# Substitutions in a minibinder against a Corynebacterium CinA-like protein

Target, the competence/damage-inducible CinA-like protein from Corynebacterium (possibly one domain of it): MSENSAELLVNFLRERGETIGTCESLTAGLLAATIAQVPGASEVLRGGIVTYATDLKSSLADVPAELIDEYGVVSAPVAAAMAAGAQQRLGVDWAVGLTGVAGPDDQEGHPPGVVFLGIAGPGGVSSERVLPTQHLRWAIRPGAAEPEQVVDGSRNEIRCCCVEYALGRVVELGNKT

Starting minibinder: NDSEEEEKEKAVEKLKAVFEFIEKFLIERGDEQRLQKLRRNRDYWFGDQVDKLTAKQIYALARALIQEFIFN

The site comprises a target strand carrying Leu136, Arg137 and Trp138, its flanking loops, and nearby Gln149 and Asp152. The binder meets it mainly through helices 2 and 3. Residues numbered up to 72 are the binder's, and higher numbers are the target's. All structures and outcomes here are computed predictions, with no experimental check.

## Helix 2 and the target strand

The first substitution is K37M in helix 2, where Lys37 hydrogen-bonds to the backbone of Leu136. The model says it greatly strengthens the interface, and the variant becomes the current lead. Met37 packs against Gln134, His135 and Leu136, suggesting that a flexible, nonpolar chain suits this surface. Binder Asn41 now bonds to the Leu136 backbone, Arg34 bonds to the Thr133 backbone, and Arg40 gains a salt bridge with Glu157. Ala64's packing and Glu68's hydrogen bond with Trp138 are lost.

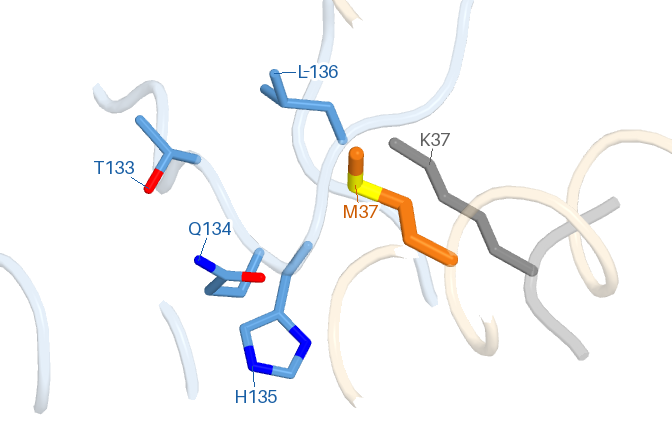
K37M beside target Thr133 to Leu136, with the old side chain gray, the new one orange and target residues blue. Each close-up shows one of several predicted models, with close polar atoms joined by dashes; only those that persist from model to model count as bonds in the text.

R40K replaces a helix 2 arginine that forms salt bridges with Asp152 and Glu157. This form is predicted to perform worse than the current lead and is set aside. Lys40 still pairs with Asp152 but not Glu157, and Asn41 loses a hydrogen bond to the Trp138 backbone. Arginine's broad guanidinium group may engage this acidic patch better than lysine's single amine.

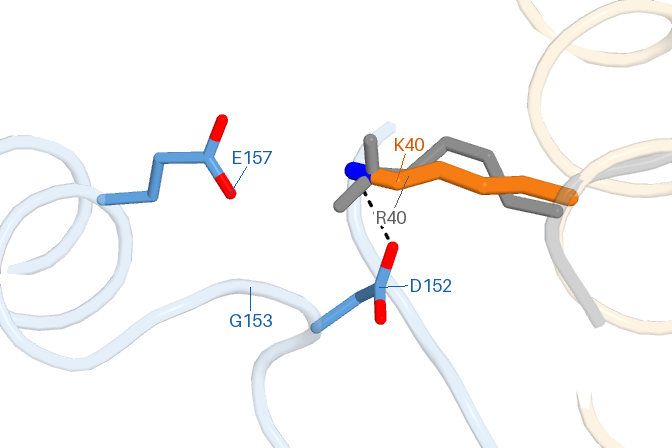
R40K with target Asp152, Gly153 and Glu157.

## Around Trp138 and on the outer surface

E68F changes a helix 3 glutamate that, in the current lead, rests on Trp138 and hydrogen-bonds to Gln149. It seems to enhance predicted affinity and is carried forward. Phe68 packs against both Leu136 and Trp138, plausibly covering nonpolar surface that suits a ring better than a carboxylate. Binder Trp45 gains a hydrogen bond to the Trp138 backbone, while Arg34 loses its bond to Thr133.

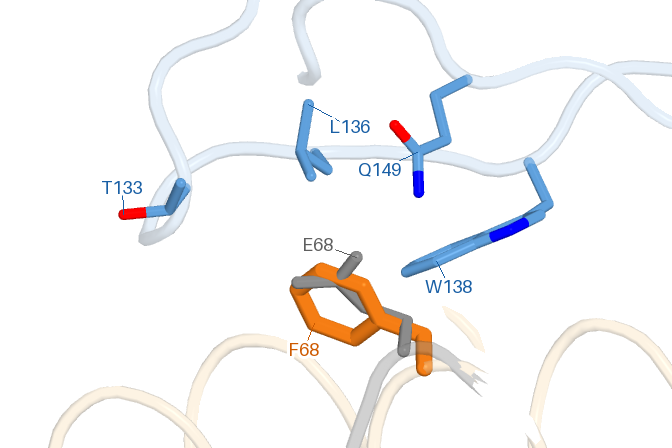
E68F with target Thr133, Leu136, Trp138 and Gln149.

E20D shortens a helix 1 side chain that has no lasting contact with the target. The variant's computed affinity probably stays level with the current lead, which is retained. Asp20 keeps the charge and likewise makes no stable contact.

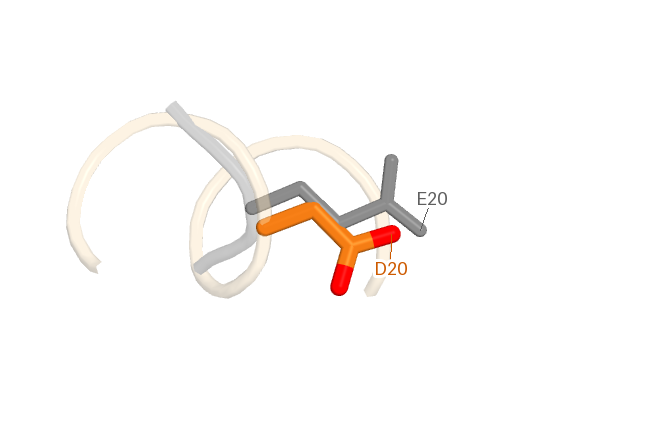
E20D, with no target residue near enough to be drawn.

W45F alters a helix 2 tryptophan that bonds to the Trp138 backbone and lies against Ile140. If it were made, binding would probably improve, according to the model, so this variant becomes the current lead. Phe45 gives up both interactions and packs on Trp138 instead. The smaller ring may fit better against the target's indole, though the contacts alone do not explain the gain.

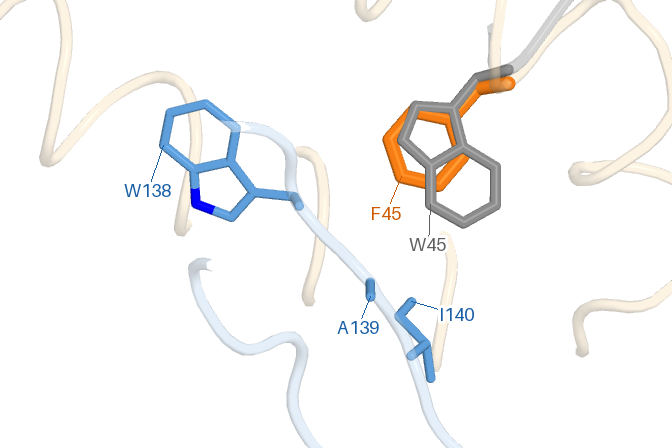
W45F with target Trp138, Ala139 and Ile140.

Q49E adds a negative charge in a binder loop, where Gln49 does not consistently touch the target. The model suggests that affinity stays where it was, and the substitution is not kept. Glu49 also finds no steady partner, which probably explains the tolerance.

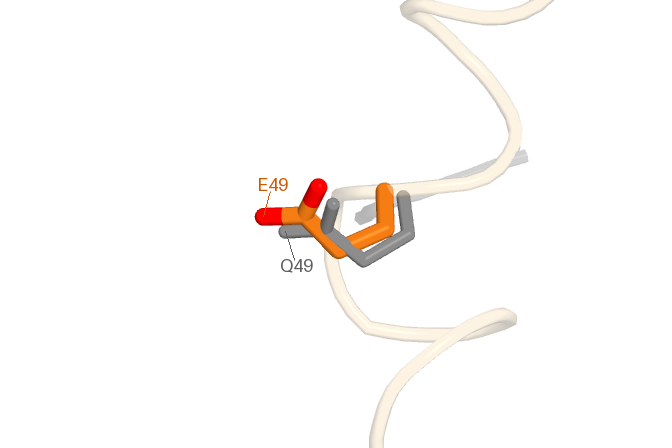
Q49E, with no target residue within drawing range.

F68E restores the original glutamate in place of the ring lying on Leu136 and Trp138. The model says this sharply weakens the interface, so Phe68 stays. Glu68 touches Trp138 and hydrogen-bonds to it and to Gln149, but leaves Leu136. Asn41's bond to Leu136, Tyr44's bond to Arg137 and binder Phe69's packing on Trp138 also disappear. New contacts from binder Gln33, Phe45 and Ala64 apparently cannot compensate, suggesting that the ring helps seat the wider interface.

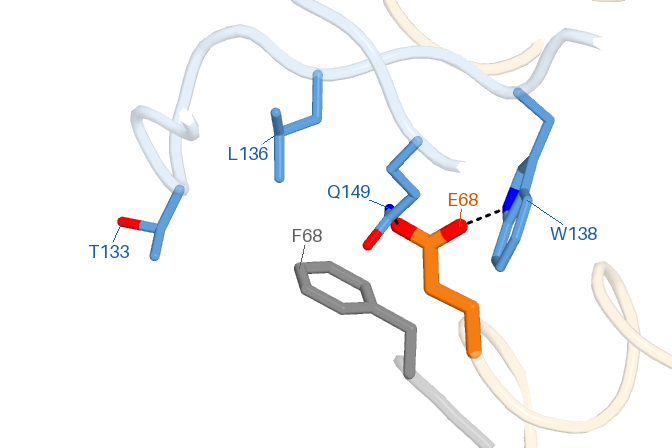
F68E with target Thr133, Leu136, Trp138 and Gln149.

E5A removes a charge from helix 1, where Glu5 has no persistent target contact. The alanine form is predicted to perform on a par with the current lead and is not adopted. Ala5 also stays out of the interface, so neither side chain appears to matter for recognition.

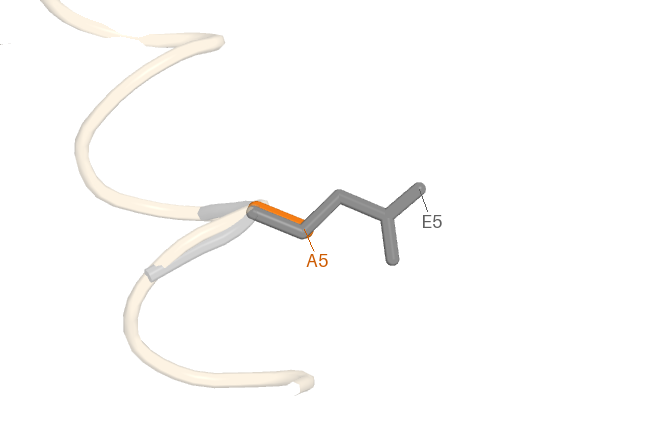
E5A, with no target residue close enough to show.

## Along the binding face of helices 2 and 3

M37K returns lysine to the position where methionine now lies along Thr133, Gln134, His135 and Leu136. It seems to diminish predicted affinity severely, and Met37 is retained. The model cannot place this variant on the target with confidence, so no new contacts can be assigned. A charged tip may be costly where methionine packs, consistent with the earlier K37M result.

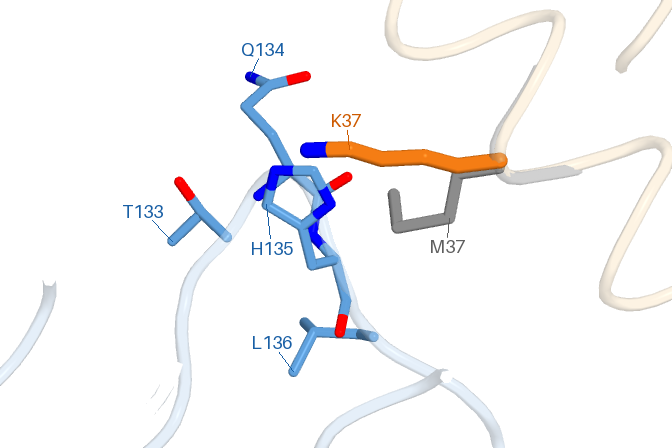
M37K laid onto the earlier design's pose, with target Thr133 to Leu136.

F68W enlarges the ring that contacts Leu136 and Trp138. The variant's modelled affinity probably remains level with the current lead, which keeps phenylalanine. Trp68 packs on the same residues, suggesting that the site accepts either aromatic but gains nothing from extra bulk.

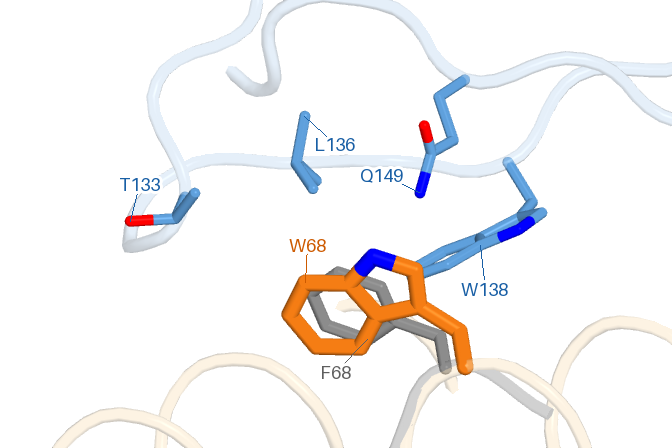
F68W with target Thr133, Leu136, Trp138 and Gln149.

R40P replaces the arginine that, in the current lead, forms a salt bridge with Asp152. If it were made, binding would be expected to suffer badly, and it is discarded. Pro40 has no stable target contact. Met37 shifts from His135 toward Trp138, and Phe68 picks up Gln149. Besides removing the charge, proline lacks a backbone NH and may distort helix 2.

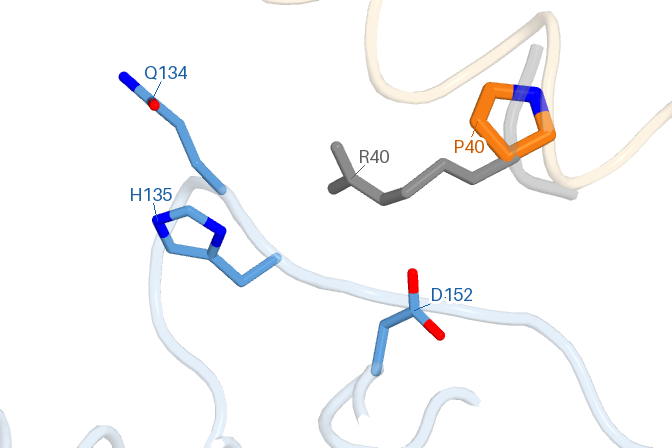
R40P with target Gln134, His135 and Asp152.

Y44S trims a helix 2 tyrosine that both hydrogen-bonds to Arg137 and packs against it. The model suggests lower affinity than before, so Tyr44 stays. Ser44 makes no lasting contact, and Asn41 also stops packing on Arg137. Serine keeps a hydroxyl but probably lacks the reach and flat surface needed to engage the arginine.

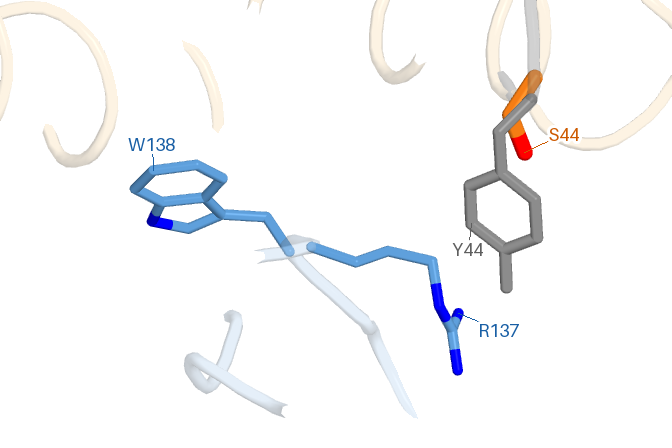
Y44S with target Arg137 and Trp138.

M37S puts a small polar residue in place of the methionine spanning Thr133 to Leu136. The model says it greatly weakens the interface, and the current lead is unchanged. As with M37K, no reliable bound arrangement emerges. Since serine is neutral, avoiding charge is apparently not enough, and methionine's length and nonpolar surface probably matter.

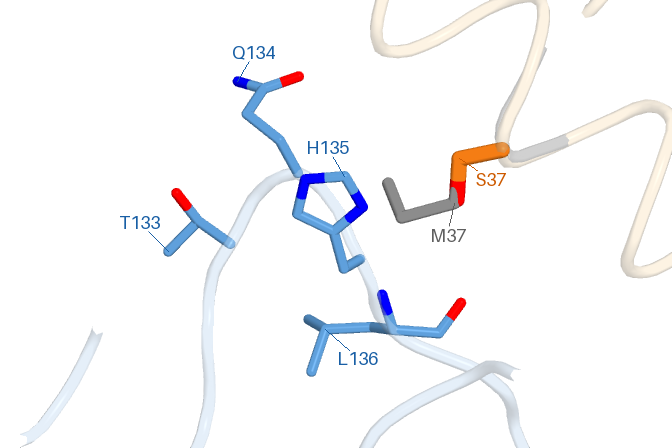
M37S superimposed on the earlier design's pose, with target Thr133 to Leu136.

R40L exchanges the salt-bridge partner of Asp152 for a nonpolar residue. This form is predicted to perform far worse than the current lead and is dropped. Leu40 touches Asp152 but cannot pair with its charge, while Met37 loses His135 and Phe68 gains Gln149. Leucine is well suited to helices, so the lost salt bridge is a likely cause, and may account for much of the proline result too.

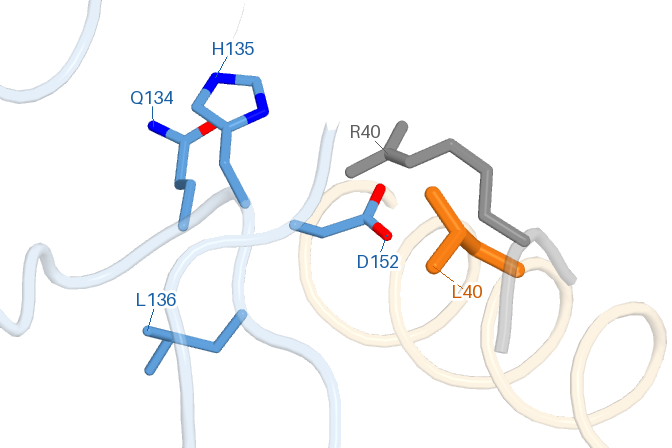
R40L with target Gln134, His135, Leu136 and Asp152.

F68Q places a neutral amide where the ring covers Leu136 and Trp138. It seems to reduce predicted affinity sharply and is not kept. Gln68 hydrogen-bonds to Trp138 and packs on it, and Ala64 gains contact there. However, positions 68, 37 and 41 all lose their contacts with Leu136, and Phe69 leaves Trp138. The resemblance to F68E points to the missing aromatic surface, more than to charge, as the problem.

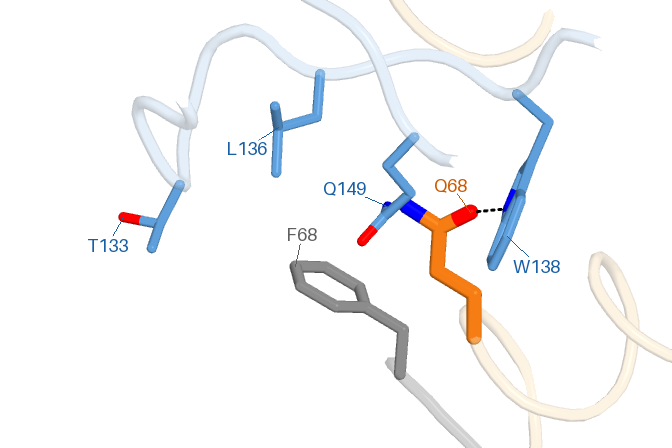
F68Q with target Thr133, Leu136, Trp138 and Gln149.

## The resulting interface

The best design combines K37M, E68F and W45F. It is predicted to bind far better than the starting minibinder, with a confidently modelled interface.

Final sequence: NDSEEEEKEKAVEKLKAVFEFIEKFLIERGDEQRLQMLRRNRDYFFGDQVDKLTAKQIYALARALIQFFIFN

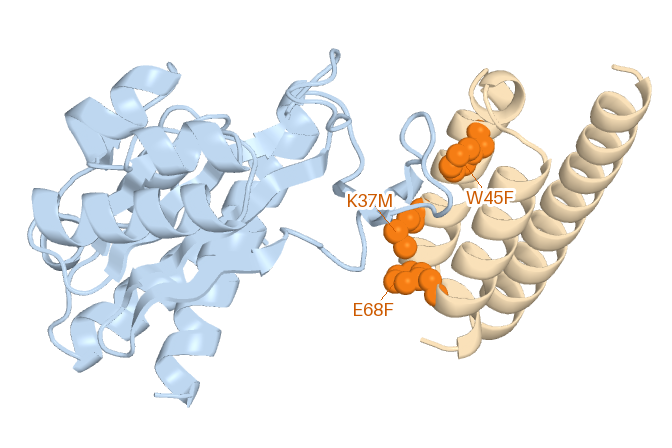
The final complex, with the target pale blue, the binder pale orange and the side chains that differ from the start as orange spheres.

The predictions favor a binder that surrounds target Trp138 with nonpolar side chains, here Phe45, Leu61, Leu65, Phe68 and Phe69. Position 68 does best with an aromatic ring, phenylalanine or tryptophan, that also covers Leu136, while position 45 prefers phenylalanine to tryptophan. At position 37 they favor a long, uncharged methionine along Thr133 to Leu136.

The favored polar anchors are Arg40 against Asp152 and Tyr44 against Arg137. Asn41 bonds to the strand's backbone, and Leu53 and Gln57 meet Ile140, although these positions were not varied. The substitutions tried at 5, 20 and 49 make little predicted difference. The choices the predictions disfavor are lysine or serine at 37, serine at 44, glutamate or glutamine at 68, and lysine, leucine or proline at 40.